The target was a phasin domain-containing protein from Sphingomonas. Its binding site was a long, mostly helical surface on which small residues alternated with larger hydrophobic ones, with polar and charged side chains scattered among them.

Target sequence: MTDDNTASTAGQGQFHDRITEPARRAGEAMKASGEKMVEGGSTIGVRMIDQAEQNAREAFNAMREAAGAKDISEVMKIQGDYLREQSNRSMAQAREIGELIMQFGRDAVAPMKGGAGE

The starting design was a 92-residue minibinder with two long helices: KKKRKELEEEIDEIEDDFIEKVMKSFEDFFEKVGDFAPKHFGHAHNPSDIFYNVLKIILMMYKLYQEYNKRLDKAAEKVFRILIKAFKEEDE

Predicted structure:
Amino acid sequence: MTDDNTASTAGQGQFHDRITEPARRAGEAMKASGEKMVEGGSTIGVRMIDQAEQNAREAFNAMREAAGAKDISEVMKIQGDYLREQSNRSMAQAREIGELIMQFGRDAVAPMKGGAGE
Amino acid sequence: KKKRKELEEEIDEIEDDFIEKVMKSFEDFFEKVGDFAPKHFGHAHNPSDIFYNVLKIILMMYKLYQEYNKRLDKAAEKVFRILIKAFKEEDE
């Protein structure tokens, strides 16, 4: 019974209700299976959702900023800044997910390596 | 400036369309995961099968995440194109 802080936020509530809450429920169903490896995978999913939320926030902020621009030069500057920042963010995000997937694989192999001496 | 309200409405429509399409895709995916997990992880499966199934879900989600980012970038690109065109027409 811990649902009292998800519905009060305007603007961000749709992302929360339509993505974050279903992701949480899916993660709980996976944890109910009792497998530690499943919990590790669920953590990676949460990181992707966090990245998706950040990407949407930055994109909509850039769009709204451009909508308030005074002239075409300002629109083009905002667009250029967004594209550069999005490219840099995309590389960092891909690296993070890749590192998490590799760590997931290492964590899965470690018990087999210790027990598979035979 | 005179058509700024109409441009803002068009931008809002682009954002709403993006939100609706993408949110539905995520909702559908997480419903499938919620159905899949009890069936494939609640039974006594060997560790290799569990690893494979979890990795499969991660990669499917990563593909969905990539499609999400592509749609978001396209929505932003469309908004910038609309604004640039509108300012060019106002300079006349």

All structures and binding outcomes here were computational predictions, and none was measured in an experiment. Each step added mutations to the parent sequence, meaning the best design up to that point, and only an improvement replaced it.

Step 1, R4L+I58L+F80S, gave a much lower predicted affinity. The binder's Phe80 had lain against target Ala62, Ala66, Ile78 and Gln79, whereas the small, polar serine reached only Gln79. Leu58 lost target Ile101 and Phe104, and Leu4 could not reproduce arginine's hydrogen bond to the backbone of target Ala67. Lost hydrophobic burial probably contributed, though no single mutation could be blamed.

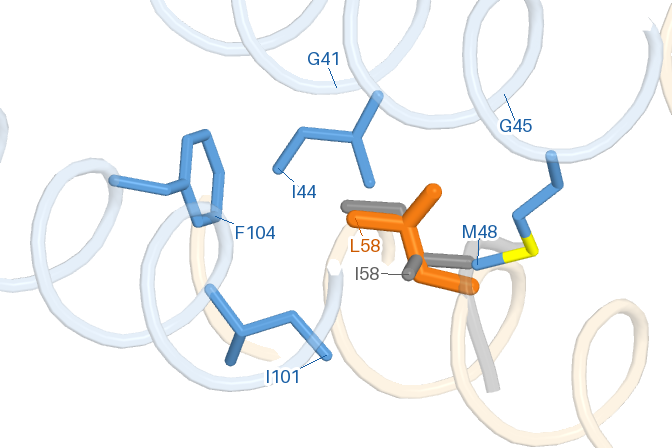
I58L beside target Gly41, Ile44, Ile101 and Phe104, with the old side chain gray, the new one orange and target residues blue. Throughout, dashed lines are the polar contacts of just the one model drawn; the discussion ignores those that don't recur across predictions.

In step 2, K24D+F30I+I50A was predicted to be tolerated, with no gain. Binder position 24 had no lasting target contact before or after. Ile30 gave up phenylalanine's packing against target Ala23, Ala26 and Ile49, and Ala50 merely grazed target Met37. These contacts apparently added little, a reminder that touching the target does not make a residue essential.

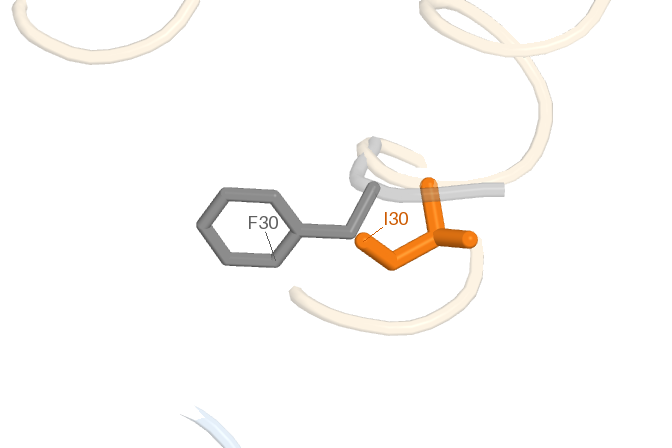
F30I, with the old binder laid onto the new pose and no target residue close enough to draw.

Step 3 introduced E15D+I58P and produced a far poorer predicted binder. The shorter Asp15 still touched target Phe60 but lost the salt bridge to target Arg64. Pro58 kept most of isoleucine's neighbors, losing target Gly41. Proline lacks the backbone amide hydrogen that a helix relies on, so it may also have strained the binder's second helix.

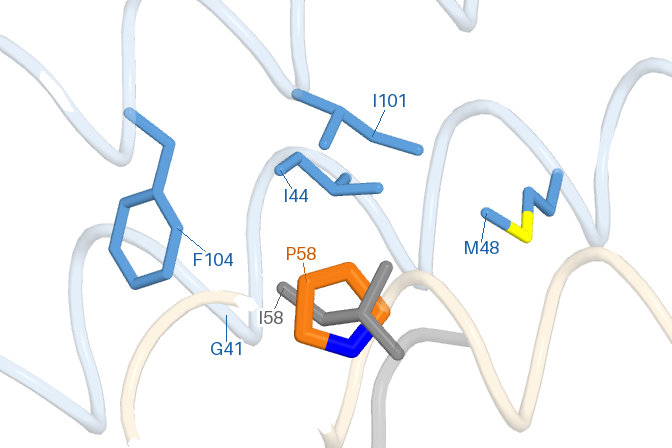
I58P among target Gly41, Ile44, Met48, Ile101 and Phe104.

V22F+M23T, in step 4, was predicted to be advantageous. Phe22 just reached target Phe15, where valine had made no stable contact, and Thr23 kept methionine's contacts with target Arg18 and Ile19. Farther along the first helix, binder Ile11 settled against target Met63 and Arg64. The small local changes did not clearly explain the gain, which may have reflected a shift of the helix. Both mutations entered the parent sequence.

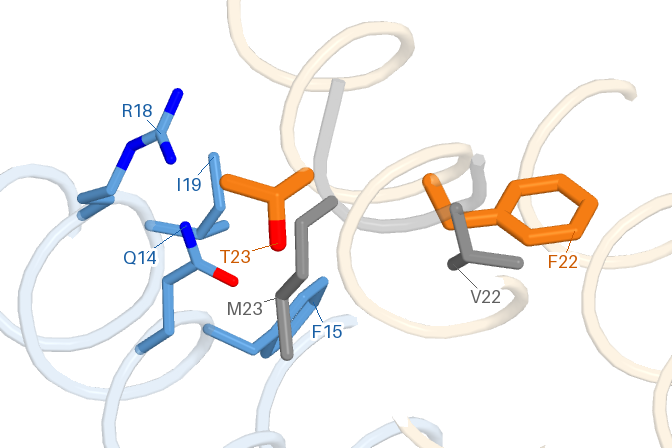
V22F+M23T beside target Gln14, Phe15, Arg18 and Ile19.

With Y62F+Y68L+F87I in step 5, predicted affinity was lower. Binder Tyr68 had both packed against target Ala52 and hydrogen-bonded to its backbone, and leucine did neither. Phe62 kept target Met48 but lost Ile97, while Ile87 no longer reached target Ala69 or Val75. Each mutation trimmed a large side chain on the second helix, and any of them could have contributed.

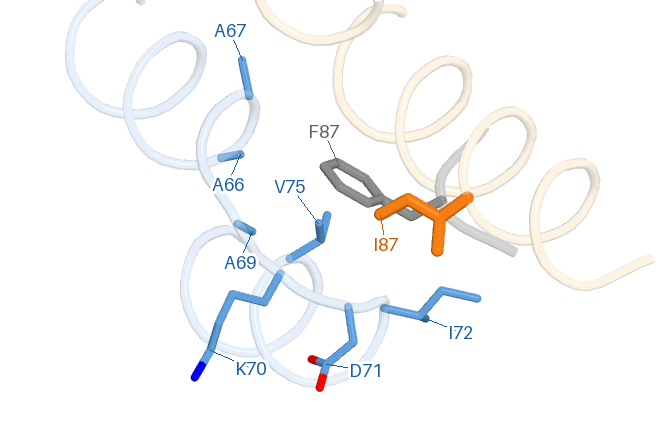
F87I beside target Ala69, Asp71, Ile72 and Val75.

Step 6, L72F+D91E, was predicted to be severely damaging. Binder Leu72 had nestled among target Asn55, Ala56, Ala59 and Phe60, but phenylalanine held only Asn55 and Ala56. Glu91, near the binder's end, just brushed target Ile72. The likelier cause was a rigid ring fitting badly where a branched side chain had sat.

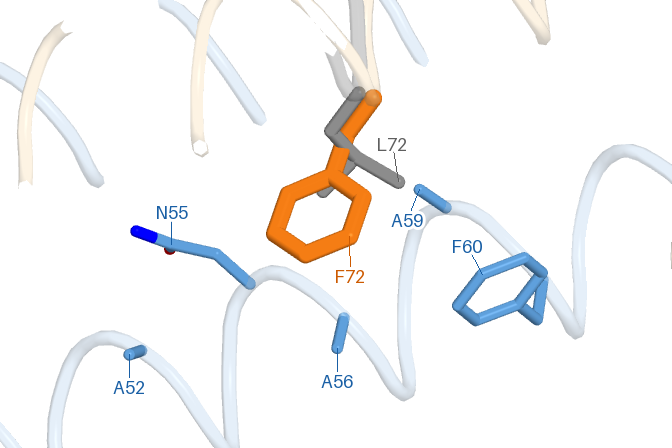
L72F among target Asn55, Ala56, Ala59 and Phe60.

F26L+F51Y+N69R made step 7 a poorer predicted binder than the parent sequence. Leu26 exchanged target Phe15 for Ile49, giving up a contact between aromatic rings. The long Arg69 hydrogen-bonded to target Ser90 in place of Asn55. Tyr51 kept the same target neighbors, Met37, Phe104, Gly105 and Ala108, although its hydroxyl may have been unwelcome in so nonpolar a patch.

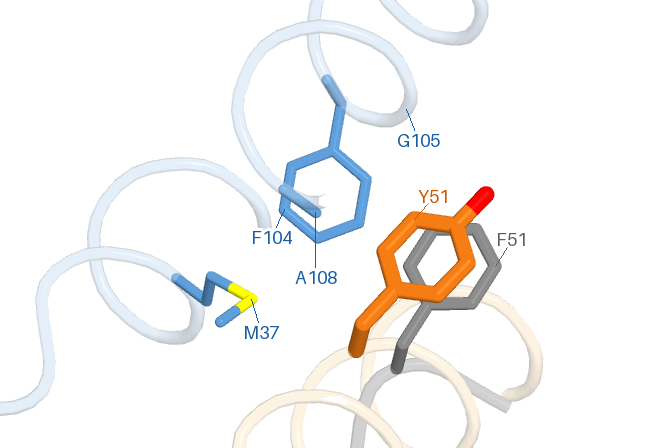
F51Y beside target Met37, Phe104, Gly105 and Ala108.

Step 8 tried E15L+F22I, and predicted affinity fell. Binder Glu15 had formed a hydrogen bond with target Gln12 and a salt bridge with target Arg64. Leucine packed against target Phe60 and Met63 but could supply neither polar interaction, while Ile22 lay against target Ile19. The new hydrophobic contacts seemingly did not repay the loss of the carboxylate.

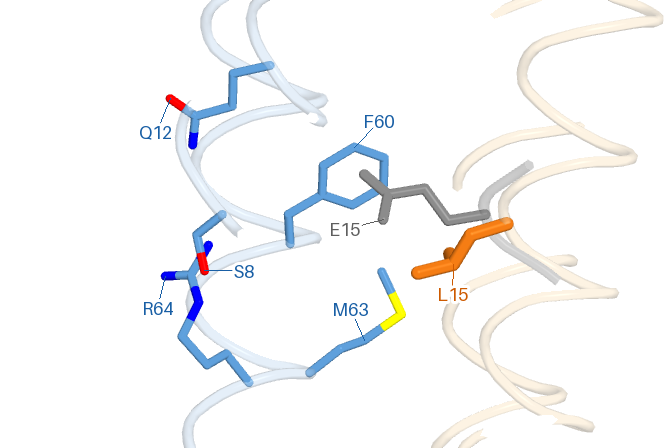
E15L near target Gln12, Phe60, Met63 and Arg64.

In step 9, V54E+A75F was predicted to be damaging. Binder Val54 had occupied a hydrophobic spot against target Val38 and Phe104. Glutamate kept those contacts and hydrogen-bonded to the backbone of target Gly41, but it brought a negative charge close to target Glu35. Repulsion and the cost of burying a charge plausibly outweighed Phe75's new packing against target Phe60 and Met63.

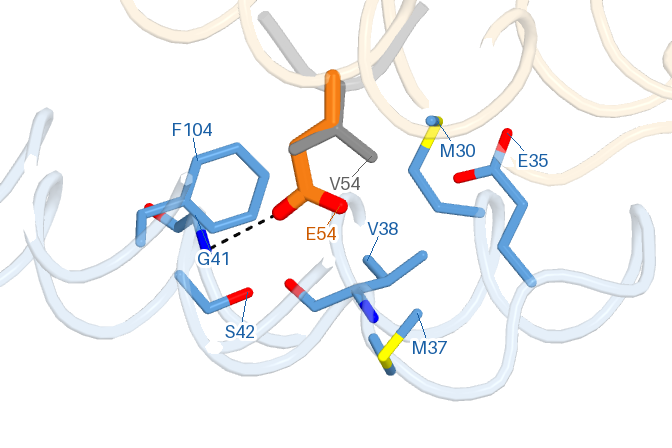
V54E near target Glu35, Val38, Gly41 and Phe104.

Step 10, E8L+L83K+F87L, left predicted affinity about the same. Leu8 gained packing against target Arg64 and Ala67. Lys83 kept leucine's contacts, as lysine's long aliphatic stem allows, added target Val75, and hydrogen-bonded to the backbone of target Ala67 and Ala69. Leu87 stayed on target Asp71 and Ile72 but lost Ala69 and Val75. Gains and losses may have canceled, and the mutations were not kept.

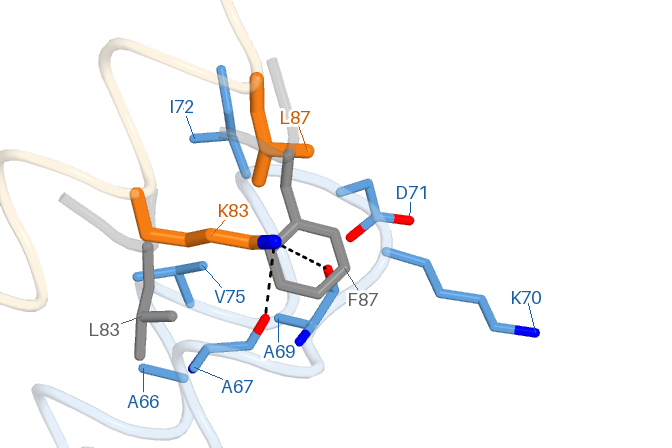
L83K+F87L beside target Ala66, Ala67, Ala69, Ile72 and Val75.

H43K+M61L+F80W, in step 11, gave a higher predicted affinity. Trp80 retained phenylalanine's contacts with target Ala62, Met63, Ala66, Ile78 and Gln79, and its larger ring system also reached Tyr82. Leu61 stayed on target Gly45 and Met48 but lost Ile49, and position 43, in the binder's loop, remained free of lasting contact. Fuller packing by tryptophan was a plausible explanation, though it was not tested alone. All three mutations joined the parent sequence.

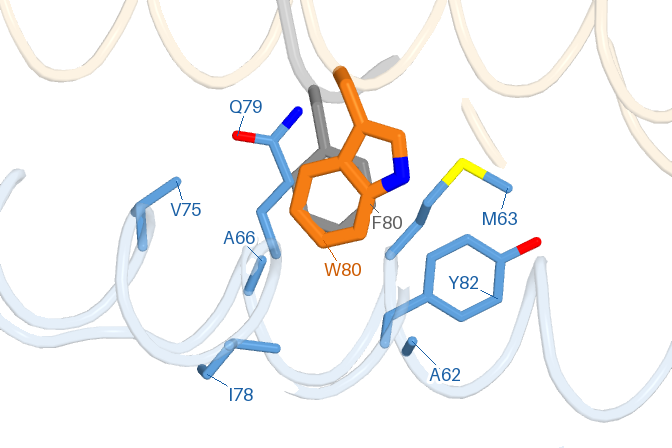
F80W among target Ala62, Met63, Ala66, Ile78, Gln79 and Tyr82.

Step 12 combined E15K+W80Y and yielded a poorer predicted binder. Lys15 lost the hydrogen bonds to target Thr9 and Gln12, and its reversed charge ruled out the salt bridge with target Arg64. Tyr80 touched only target Ala66 and Gln79, leaving much of tryptophan's patch uncovered. Either loss could have accounted for the result.

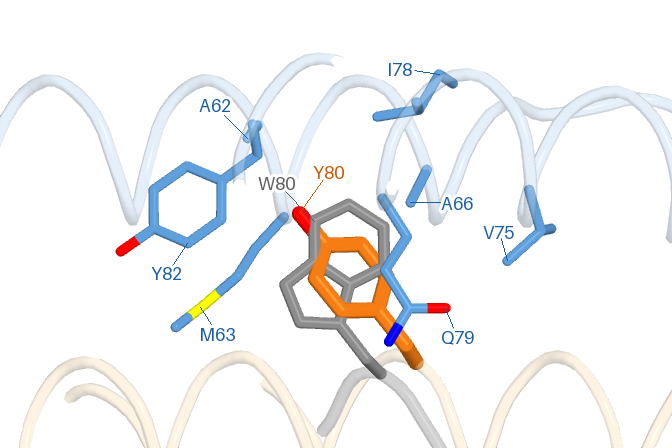
W80Y among target Ala62, Met63, Ala66, Ile78, Gln79 and Tyr82.

After E27N+A76V in step 13, predicted affinity was lower. Binder Glu27 had formed a salt bridge with target Arg18, whereas neutral asparagine hydrogen-bonded to that residue's backbone. Val76 kept target Met63 and added Tyr82. The lost charge pair may have mattered, as may valine's weaker preference for helices compared with alanine.

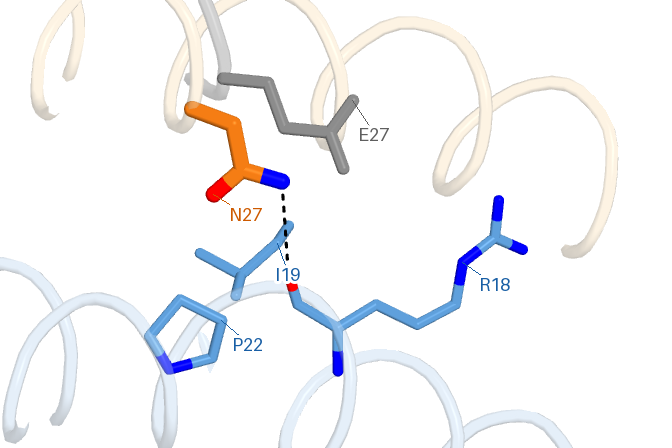
E27N near target Arg18, Ile19 and Pro22.

Step 14, L61V+Y62F, was predicted to be damaging. Val61 touched target Gly45 and Met48 just as leucine had, but Phe62 kept only a glancing contact with Met48. Both variants carrying Y62F had now fared worse, hinting that the tyrosine was useful, although neither isolated it. The shorter, beta-branched valine may also have packed less snugly.

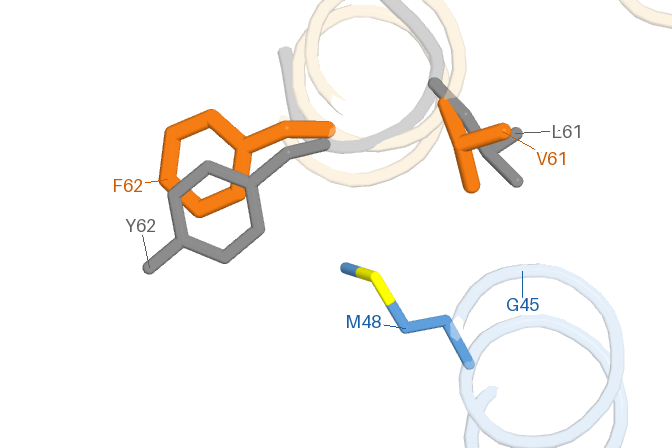
L61V+Y62F beside target Gly45 and Met48.

G42P+D91E was predicted to be tolerated in step 15, and the parent sequence stayed as it was. Binder position 42 lay near the end of the first helix without lasting target contact, where proline probably disturbed little. Glu91 packed against target Ile72 while approaching the like charge of target Asp71. This neutral result pointed toward L72F as the main problem in step 6.

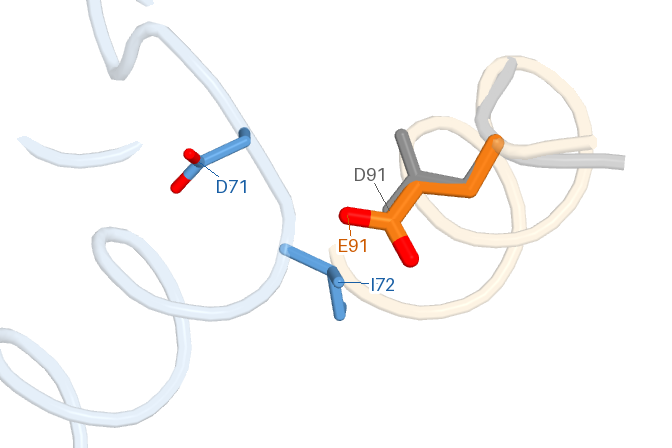
D91E beside target Asp71 and Ile72.

In step 16, R4S+E15W lowered predicted affinity. Binder Arg4 had hydrogen-bonded to the backbone of the target loop at Ala69 and Lys70, while the shorter serine bonded to Ala67 instead. Trp15 spread across target Ala56, Ala59, Phe60 and Met63 but sacrificed glutamate's hydrogen bonds and salt bridge. As with leucine, extra hydrophobic surface here appeared to be a poor substitute for polar pairing.

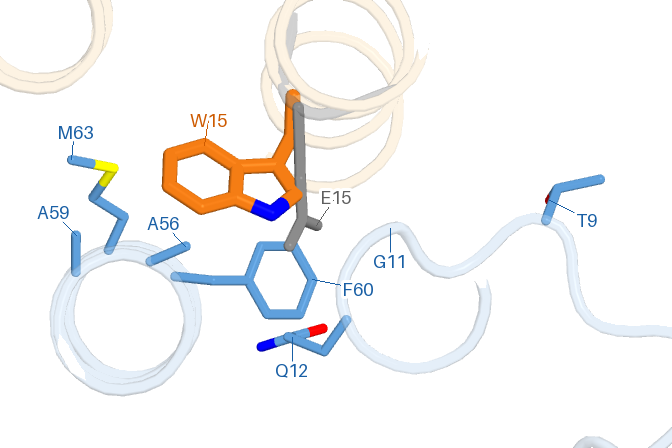
E15W near target Thr9, Gln12, Ala56, Ala59, Phe60 and Met63.

Step 17 brought I50F+L72F, a poorer predicted binder. Phe50 touched target Glu35 and Met37, as isoleucine had. Phe72, however, left leucine's place against target Asn55, Ala56 and Phe60 and rested only on Ala59, again suggesting that the ring did not match this surface.

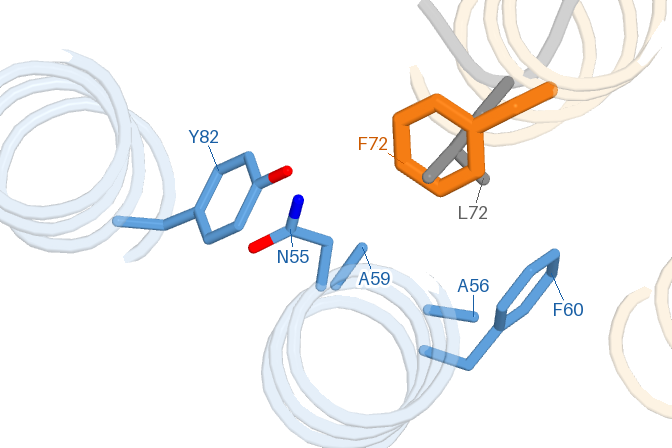
L72F near target Asn55, Ala56, Ala59, Phe60 and Tyr82.

With L72F+L83I+D91E in step 18, predicted affinity dropped sharply. Phe72 contacted target Ala56, Ala59 and Phe60 but lost Asn55. Ile83 traded target Ala67 for Val75, and Glu91 leaned on target Ile72. These modest changes did not explain the size of the drop, but L72F had now accompanied a loss in every combination tried.

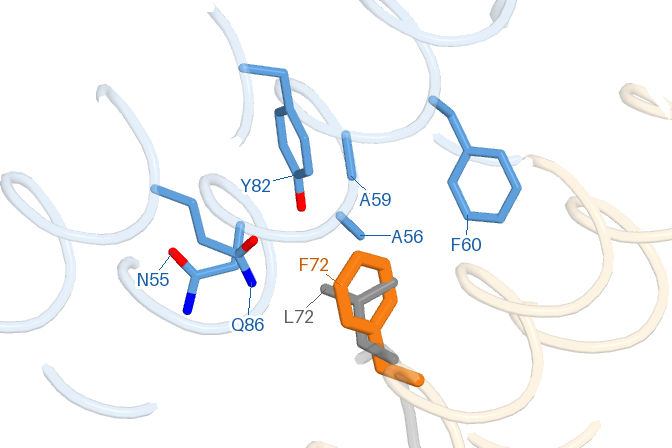
L72F with target Asn55, Ala56, Ala59, Phe60, Tyr82 and Gln86.

I19L+L72E, in step 19, was predicted to be highly damaging. Binder Leu19 lost isoleucine's packing against target Gly11 and Phe15 and only skimmed Ala56. Glu72 made just faint contacts with target Asn55, Ala56, Ala59 and Tyr82, and none with Phe60. A carboxylate prefers water and was probably ill suited to this largely nonpolar spot, though the change at binder position 19 may have shared the blame.

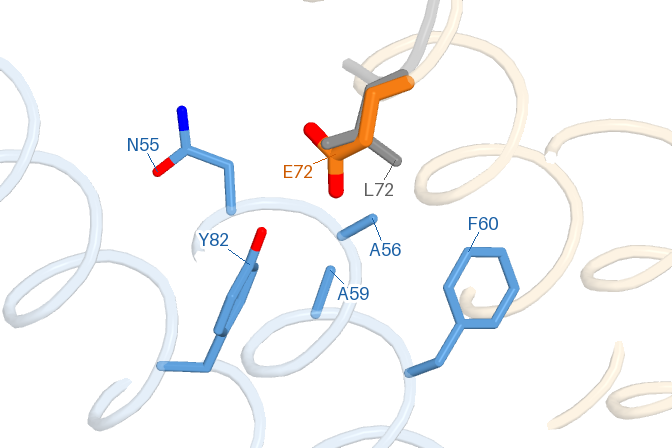
L72E near target Asn55, Ala56, Ala59, Phe60 and Tyr82.

The best design was the one from step 11, which carried V22F+M23T+H43K+M61L+F80W and was a far better predicted binder than the starting design, with a confidently modelled interface.

Its sequence was: KKKRKELEEEIDEIEDDFIEKFTKSFEDFFEKVGDFAPKHFGKAHNPSDIFYNVLKIILMLYKLYQEYNKRLDKAAEKVWRILIKAFKEEDE

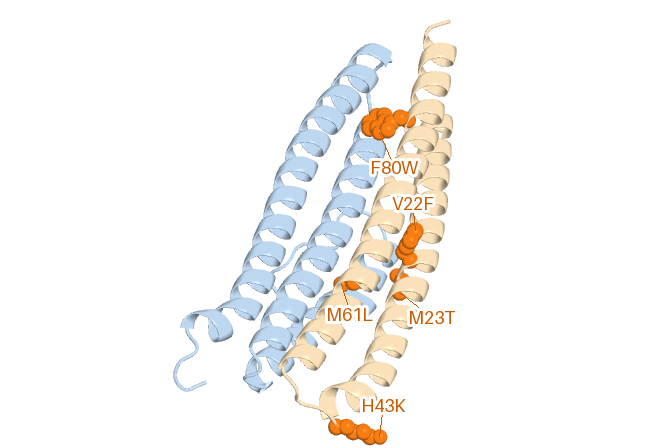
The whole final complex, with the target pale blue, the binder pale orange and side chains that differ from the start as orange spheres.

Overall, the predictions favored a binder whose second helix laid a long, closely fitted hydrophobic stripe along the target. The best-supported features were leucine at binder position 72, against target Asn55, Ala56 and Phe60, and a large aromatic at position 80, with tryptophan spanning target Met63, Ile78 and Tyr82. Binder Phe51, Val54, Ile58 and Leu61 continued the stripe over target Met37, Phe104, Ile44 and Met48. Binder Tyr62 added packing, while Tyr65, Tyr68 and Asn69 hydrogen-bonded to target Gln51, Ala52 and Asn55.

On the first helix, the predictions favored Phe22 together with Thr23, and polar side chains with enough reach. Binder Glu15 paired with target Arg64, and every variant that replaced it fared worse. Binder Glu27 paired with target Arg18, and Arg4 reached the backbone of the target loop.

Because mutations came in groups, the cautions remained inferences. The predictions disfavored a ring or a negative charge at binder position 72, serine or tyrosine at 80, an acid at 54, proline within the contacting helix, and trading Glu15's polar bonds for hydrophobic bulk. They left more room for variation at binder positions 8, 24, 30, 42, 50 and 91.